Nanobody design against an ankyrin repeat protein

The target is an ankyrin repeat domain-containing protein from Enterobacteriaceae.

Target sequence: MTPANDVLSKQISELAYKGQWEPLLNVLENYPSFINAASEKGYTPLHQAAWHGAKRPVIGKLLRMGADKTLATYNKLQTPLDIALEKNR

Starting nanobody, numbered sequentially along the chain: QVQLQESGGGLVQPGGSLRLSCAASGSIGSILRMGWYRQAPGKQREPVAISDSNGNTHYAEPVKGRFTISRDNAQNKVYLQMNSLKPEDTAVYYCWLYAPGSVPPSWGQGTQVTVSS

The two are predicted to dock like this:
């Protein structure tokens, strides 16, 4: 029986929301199918990395693990690139 | 797992209308979000419309006012009514869903929409 996928998705979303990249990547290495787990508003780890301005090693690792750069948030339909451009203006 | 089946695509003249349908089946819990993405030749897949279980909807700017998303929560279906179609709407349209505990999000196989004179 899979433990509640909601609990794991929420943990991953909270780590990404807080910018806690090392714990996030450790969890994702153990549960790689959750690389695109989304918050209630549709933010994946890659969206949060874009929002926080995460460094290239973090971004690269997320992409190598299969982060989908085409996914849009549910509230503003923003891809991770849209967020990065908005933050850099 | 989860299976998504799109239908309703086809060839239509500019100014015309099409209605896309998508049905979700398989082993899924409550579906929170369903929606549509599209991919034109040579372009990245882009979002079109998203509907949540509360009836809230969100649209990409190029389609606002022309496309309407709706869903049938009892049957786990989502629809995309496309009016005033333009050649730039030509793309493969993909159904998409999100449910808690379903990771990654599920995608359909796509349905071709071609808008040409």
């Amino acid at each position: 029986m899979t433990p509640a996928n909601d609990v794991l998705s929420k943990q991953i979303s909270e780590l990404a929301y807080k910018g806690q990249w090392e714990p996030l990547l450790n969890v994702l290495e153990n549960y790689p199918s959750f690389i695109n787990a989304a918050s209630e508003k549709g933010y994946t780890p890659l969206h949060q990395a874009a929002w926080h301005g995460a460094k290239r090693p973090v971004i690269g690792k997320l992409l190598r693990m299969g982060a989908d750069k085409t996914l849009a948030t549910y509230n503003k339909l923003q891809t991770p690139l849209d967020i990065a451009l908005e933050k850099n203006r | 797992q989860v299976q998504l089946q799109e239908s309703g695509g086809g060839l239509v003249q500019p100014g015309g209308s099409l209605r896309l349908s998508c049905a979700a089946s398989g082993s899924i819990g409550s579906i929170l979000r369903m929606g549509w993405y599209r991919q034109a030749p040579g372009k990245q897949r882009e979002p079109v419309a998203i509907s949540d279980s509360n009836g809230n909807t969100h649209y990409a700017e190029p389609v606002k006012g022309r496309f309407t998303i709706s869903r049938d929560n009892a049957q786990n279906k989502v629809y995309l009514q496309m009016n005033s179609l333009k050649p730039e709407d030509t793309a493969v349209y993909y159904c998409w869903l999100y449910a808690p505990g379903s990771v990654p999000p599920s995608w359909g196989q796509g349905t071709q929409v071609t808008v040409s004179s």

All structures and effects on binding described here are computed predictions, not laboratory measurements.

If proline is put in place of Val103 in the binder's CDR3, the binder is predicted to bind better. The starting design has no reliable placement on the target, whereas Pro103 rests against the target's Ser33 and Phe34. Its ring restricts the backbone and may help hold the loop in a shape that fits there. This design becomes the reference, the best so far, on which the next step builds.

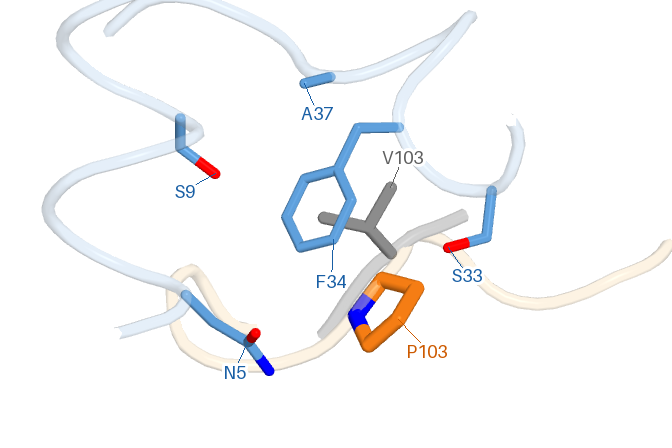
Proline in place of Val103 near target Ser33 and Phe34, with the old side chain gray, the new one orange and target residues blue. These views use one predicted model apiece and draw its polar contacts as dashes; some don't hold up in repeat predictions, and the text doesn't count them.

Arginine in place of Pro100, also in CDR3, yields a binder predicted to grip far more firmly than the reference. The proline has no consistent contact, while the arginine lies against the target's Asp6 and forms a salt bridge with it. Binder Arg33 gains hydrogen bonds to the backbone of target Ala38 and Ser39, and binder Tyr98 meets target Ala37, although binder Trp96 and Trp107 lose contacts with target Leu71 and Asp68, respectively. Either the new charge or the freeing of the backbone from proline could be responsible. Arg100 is carried forward.

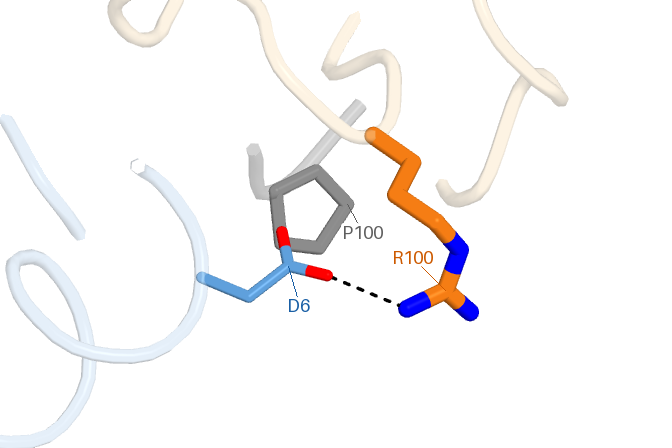
Arginine in place of Pro100 beside target Asp6, with the old binder laid onto the new pose.

Once aspartate is introduced in place of CDR3 Ser102, the modelled interaction stays about the same. Both side chains only graze the target's Asn5, so the added charge has little to act on. Binder Tyr98 loses its hydrogen bond to the target's Ala38 backbone without evident cost. Ser102 stays.

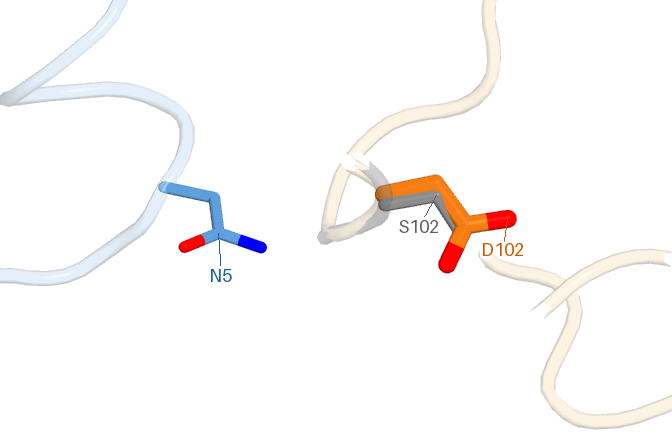
Aspartate in place of Ser102 near target Asn5.

With alanine in place of Arg33 in CDR1, the binder is expected to bind better. Arginine hydrogen-bonds to the target's Tyr74 and to the backbone of Ala38 and Ser39; alanine simply sits against Tyr74. Binder Leu32 now reaches target Glu40, while binder His58 moves its hydrogen bond from the target's Tyr74 backbone to that of Asn75 and meets Leu77. A small side chain may let the surrounding surfaces settle together, outweighing the lost bonds. Ala33 joins the reference.

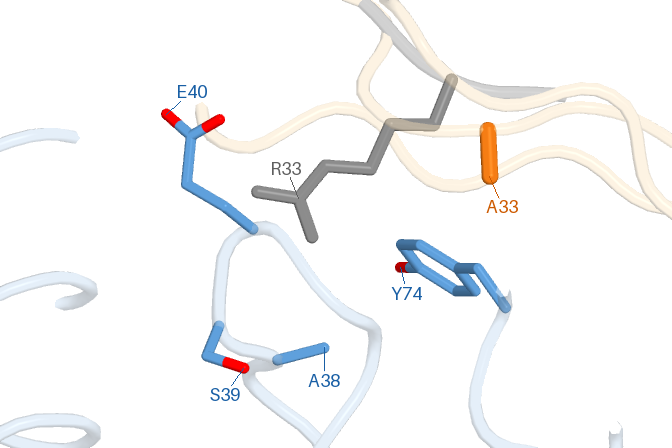
Alanine in place of Arg33, with target Ala38, Ser39, Glu40 and Tyr74.

Leucine in place of His58 in CDR2 gives a binder predicted to hold on about as firmly. It keeps the histidine's contacts with target Tyr74, Asn75 and Leu77 and adds Lys76, but cannot hydrogen-bond to the Asn75 backbone. Binder Pro103 also picks up target Ala37. Nonpolar contact seems a fair exchange for the bond, and the reference is unchanged.

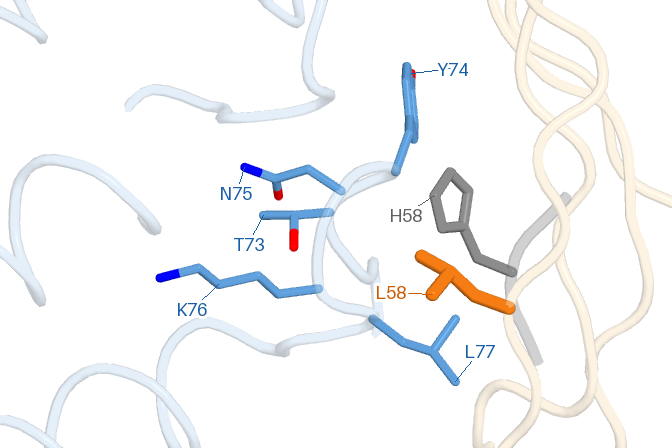
Leucine in place of His58 along target residues Thr73 to Leu77.

Once asparagine goes in place of Tyr98 in CDR3, the predicted interaction weakens. The tyrosine covers the target's Ala37 and Ala38 and hydrogen-bonds to the Ala38 backbone. Asparagine trades all this for a hydrogen bond to target Tyr74, and binder His58 gains one to target Asn75. These bonds apparently cannot make up for the broad surface of the ring, so Tyr98 is kept.

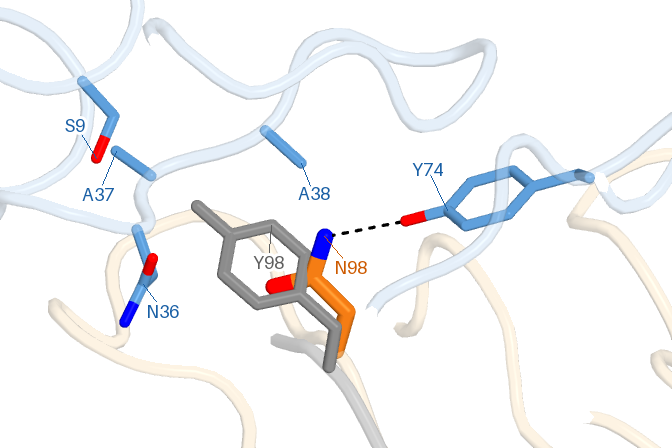
Asparagine in place of Tyr98, with target Ala37, Ala38 and Tyr74.

If isoleucine stands in place of Leu32 in CDR1, the binder should bind about equally well, according to the prediction. Both isomers lie against the target's Glu40, and isoleucine also reaches Tyr74. Binder His58 swaps its hydrogen bond from the backbone of target Asn75 to the side chain. So conservative a replacement changes little, and Leu32 remains.

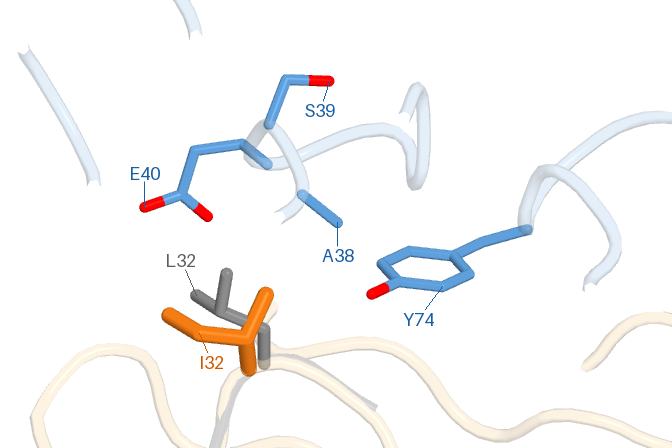
Isoleucine in place of Leu32 near target Glu40 and Tyr74.

Tyrosine in place of the same Leu32 yields a binder with a weaker predicted grip. It meets the target's Glu40 just as leucine does, so the contacts do not explain the loss. The larger ring may be harder to accommodate than either aliphatic side chain. It is not adopted.

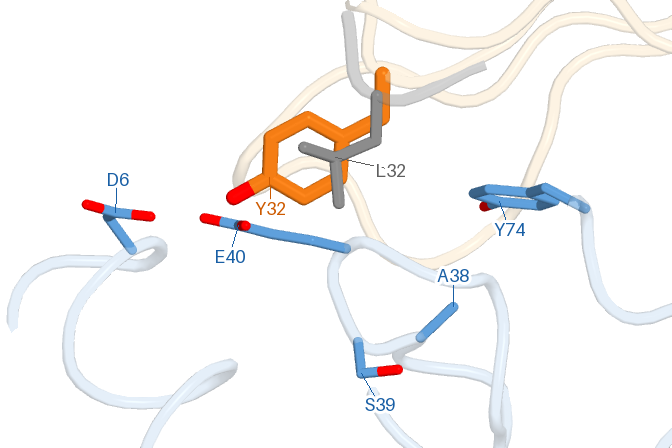
Tyrosine in place of Leu32, with target Ala38, Ser39, Glu40 and Tyr74.

When leucine is introduced in place of Pro103, the computed interaction weakens. Leucine keeps the contact with target Phe34 and adds Ala37, but binder Leu32 comes away from target Glu40, and binder Trp96 from Leu71, a contact the reference has regained. Since proline outperforms both valine and leucine, its value probably lies in shaping the loop more than in offering nonpolar surface. Pro103 stays.

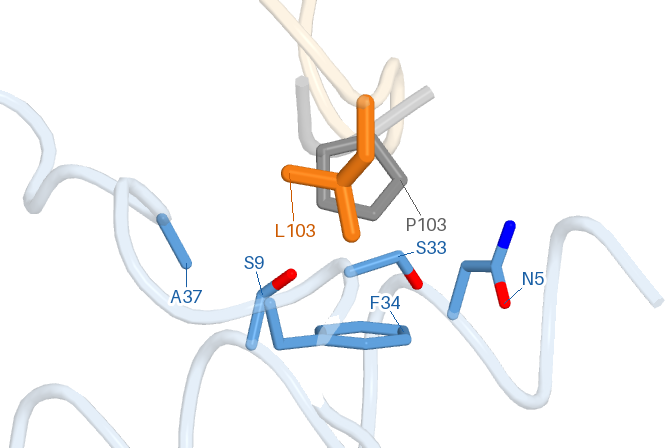
Leucine in place of Pro103, with target Ser33, Phe34 and Ala37.

If valine in place of His58, leucine in place of Ser102 and glycine in place of Pro104 come in together, the binder is predicted to bind better. Val58 stays against the target's Asn75 and Leu77, giving up the histidine's hydrogen bond and its contact with Tyr74. In CDR3, Leu102 brushes target Ser9 where serine has no lasting contact, and Gly104 skims target Ser33, as the proline does, along with Asn36. These small shifts do not explain the gain, and no single replacement can be credited. All three enter the reference.

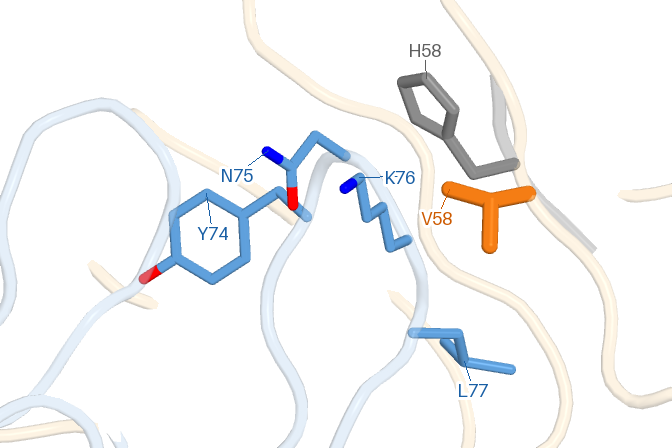
Valine in place of His58, with target Tyr74, Asn75, Lys76 and Leu77.

Aspartate in place of Arg100 gives a binder modelled to grip about as firmly. In the reference, the arginine forms salt bridges with the target's Asp6 and Glu40, though it also lies near the like-charged Lys10. Aspartate keeps no regular contact. That reversing the charge costs so little suggests the salt bridges are dispensable by now, and that the earlier gain may owe much to removing proline. Arg100 is retained.

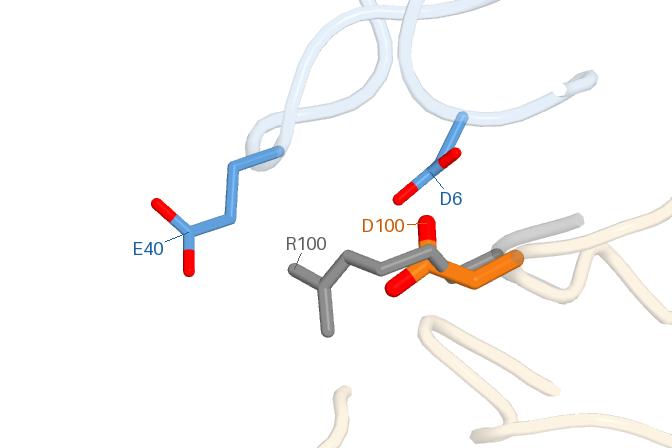
Aspartate in place of Arg100, with target Asp6 and Glu40.

Once valine is introduced in place of Ala33, aspartate in place of Ile50 and arginine in place of Tyr59, the predicted interaction weakens drastically, and the binder can no longer be placed with confidence. In the reference, Ala33 touches the target's Tyr74, CDR2 Ile50 nestles against target Ala72, Tyr74 and Leu77, and CDR2 Tyr59 only grazes Leu77. A charge on that nonpolar patch is a plausible culprit, but the replacements cannot be separated. None is kept.

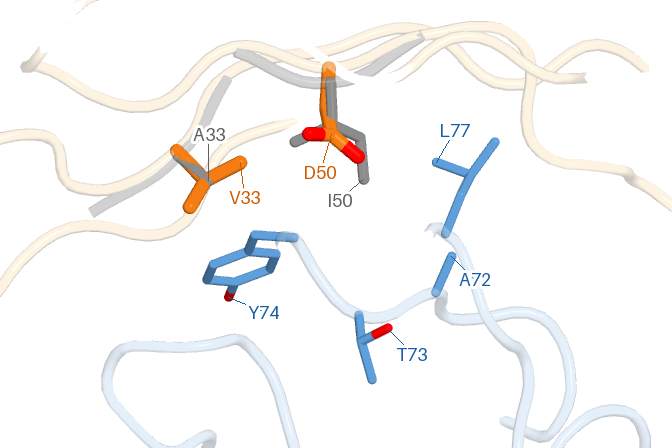
Aspartate in place of Ile50 and valine in place of Ala33 near target Ala72, Tyr74 and Leu77, with the variant laid onto the earlier design's pose.

With glutamine in place of Gly101 in CDR3, the binder is expected to bind about equally well. This position hydrogen-bonds to the target's Asn5 through its backbone, which glutamine does too. Binder Arg100 gains contact and a backbone hydrogen bond with target Ser9 but loses its salt bridge to Glu40, and binder Pro105 meets target Asn36. Gly101 stays.

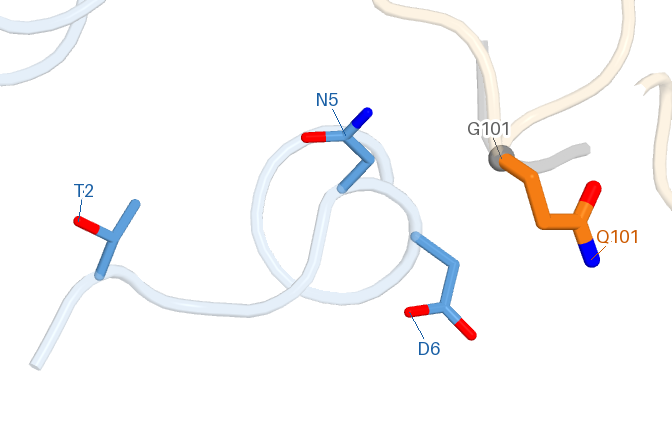
Glutamine in place of Gly101, with target Thr2, Asn5 and Asp6.

Glutamate in place of Ala33 yields a binder predicted to grip far less firmly, with no dependable docking position. Alanine offers the target's Tyr74 only a methyl group. Size alone is an unlikely explanation, because the longer arginine is accommodated in an earlier design. More probably, a negative charge is unwelcome beside the aromatic ring, with target Glu40 in the neighborhood. The reference keeps alanine.

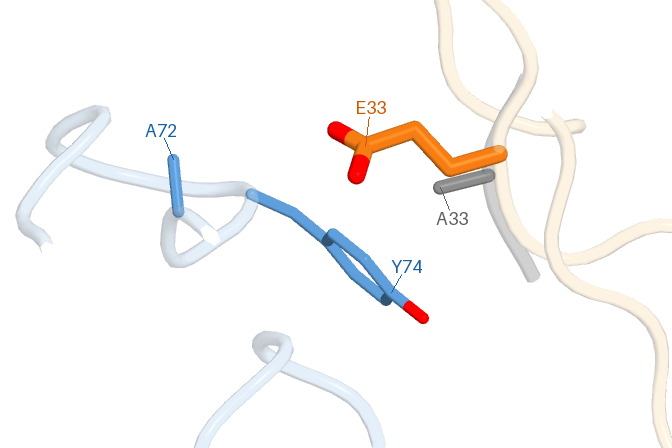
Glutamate in place of Ala33, with target Ala72 and Tyr74.

Once arginine is put in place of Gly101, the modelled interaction persists essentially unaltered. The backbone hydrogen bond to the target's Asn5 survives, and binder Arg100 adds one from its own backbone to target Ser9. The new side chain finds no partner, despite the nearby target Asp6, and is not carried forward.

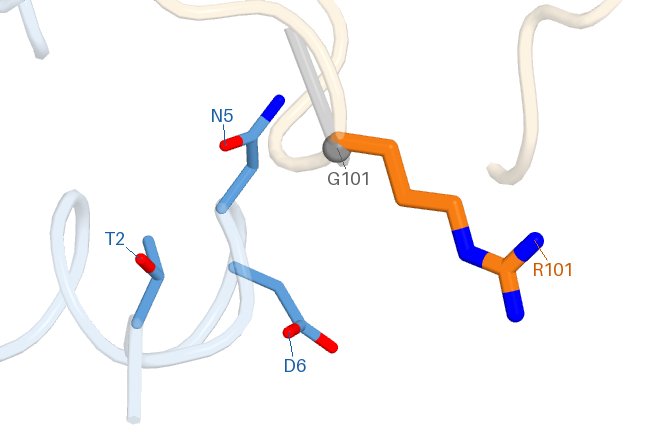
Arginine in place of Gly101, with target Thr2, Asn5 and Asp6.

If CDR3 takes valine in place of Trp96, lysine in place of Arg100 and tryptophan in place of Pro103, the binder is predicted to bind far worse. Val96 loses the tryptophan's contacts with target Leu71 and Tyr74. Lys100 merely brushes target Met1, Asp6 and Glu40, without salt bridges, while Trp103 still lies against target Ser33 and Phe34. Binder Tyr98 comes away from target Ala37 and Ala38, although binder Leu32 gains Tyr74. Since position 100 tolerates even aspartate, losing Trp96 or Pro103 is the likelier cause, but neither is isolated here. The reference stands.

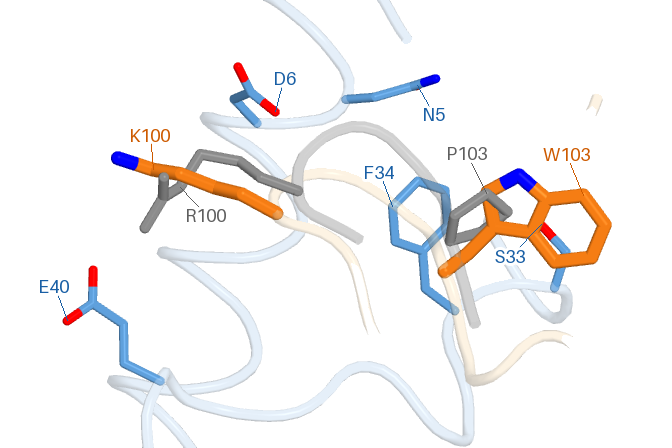
Tryptophan in place of Pro103 and lysine in place of Arg100, with target Asp6, Ser33, Phe34 and Glu40.

Asparagine in place of Gly101 gives a binder with about the same computed grip. The backbone again hydrogen-bonds to the target's Asn5, which would explain why the side chain matters so little here. Glycine is retained.

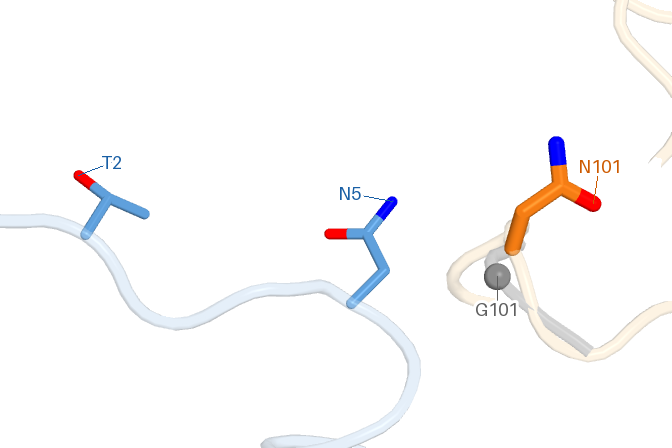
Asparagine in place of Gly101, with target Thr2 and Asn5.

When threonine is introduced in place of Val58, asparagine in place of Tyr59 and valine in place of Arg100, the predicted interaction stays much as it is. Thr58 keeps valine's contacts with target Asn75 and Leu77 and adds hydrogen bonds to the backbone of Tyr74 and Asn75. Asn59, like the tyrosine, hardly reaches Leu77. Val100 loses the salt bridges and just grazes target Asp6, while binder Pro105 meets target Asn36. Gains and losses may cancel, or each may be small. The reference is unchanged.

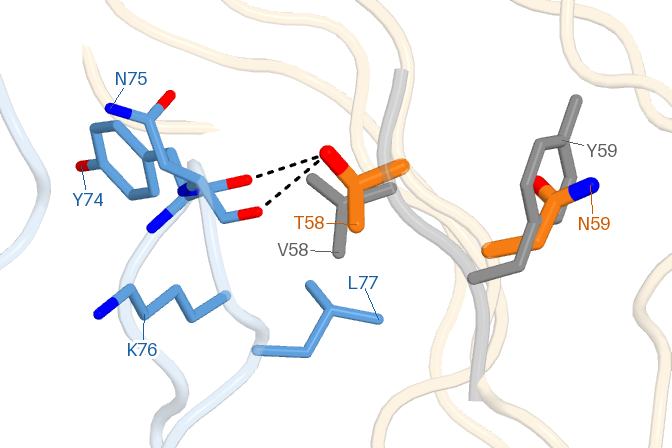
Threonine in place of Val58 and asparagine in place of Tyr59, along target residues Tyr74 to Leu77.

If isoleucine is put in place of Leu32 in the present reference, the binder is again predicted to bind about equally well. Leucine now only skims target Ser39, Glu40 and Tyr74, whereas isoleucine sits closer to Glu40 and Tyr74. Binder Gly101 gains a backbone hydrogen bond to target Asp6, while binder Arg100 lies less snugly against that residue. With no net benefit, Leu32 stays.

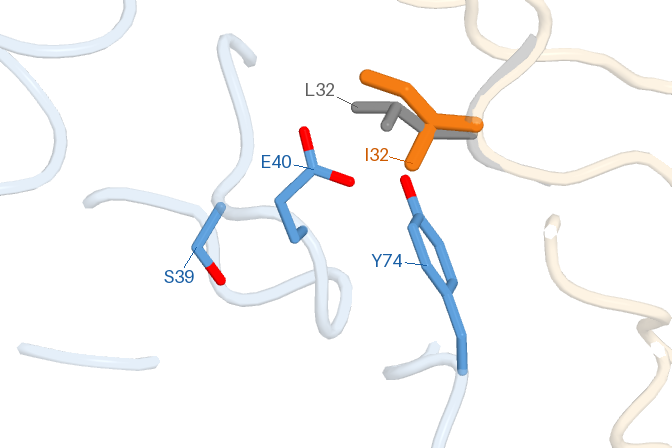
Isoleucine in place of Leu32, with target Ser39, Glu40 and Tyr74.

The best design overall carries Ala33, Val58, Arg100, Leu102, Pro103 and Gly104. It is predicted to bind far better than the starting nanobody, with a confidently modelled interface.

Final sequence: QVQLQESGGGLVQPGGSLRLSCAASGSIGSILAMGWYRQAPGKQREPVAISDSNGNTVYAEPVKGRFTISRDNAQNKVYLQMNSLKPEDTAVYYCWLYARGLPGPSWGQGTQVTVSS

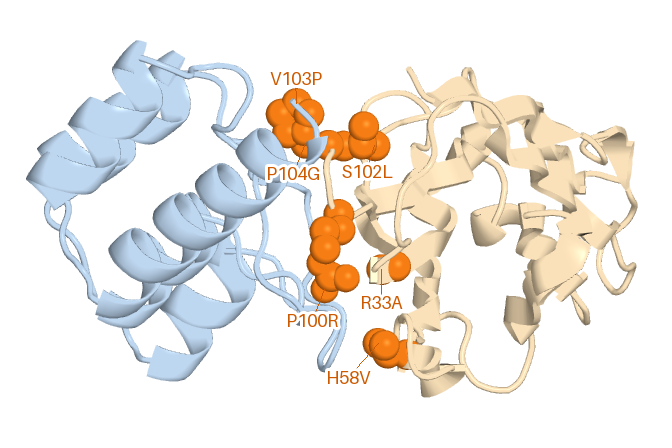
The whole final complex, with the target pale blue, the binder pale orange and side chains that differ from the start as orange spheres.

The predictions favor a binder that covers the target's loop around Leu71, Ala72, Tyr74 and Leu77 with largely nonpolar side chains. Binder Trp96 spans Leu71 and Tyr74, Ile50 meets Ala72, Tyr74 and Leu77, and a small, neutral Ala33 fits against Tyr74. Binder Tyr37, Pro47, Pro105 and Trp107 extend this surface, while Gln44 meets target Thr70 and Arg45 pairs with target Asp68, though none of these is varied. Toward the target's Ala37 and Ala38, the predictions favor the aromatic Tyr98, and against its Ser33 and Phe34, a proline at binder position 103.

Other binder positions are more forgiving. Position 58 accepts histidine, leucine, valine or threonine in the combinations tried, position 32 takes leucine or isoleucine, and position 101 contributes through its backbone. Position 100 fares much better with arginine than with proline, but does not appear to need a positive charge.

The predictions argue against glutamate at binder position 33, and less strongly against arginine there, tyrosine at 32, asparagine at 98, and valine or leucine at 103. Placing a charge at 50 or shrinking Trp96 also looks risky, though each is seen only alongside other replacements. Across these steps, close nonpolar fit and a suitably shaped CDR3 seem to count for more than added hydrogen bonds or salt bridges.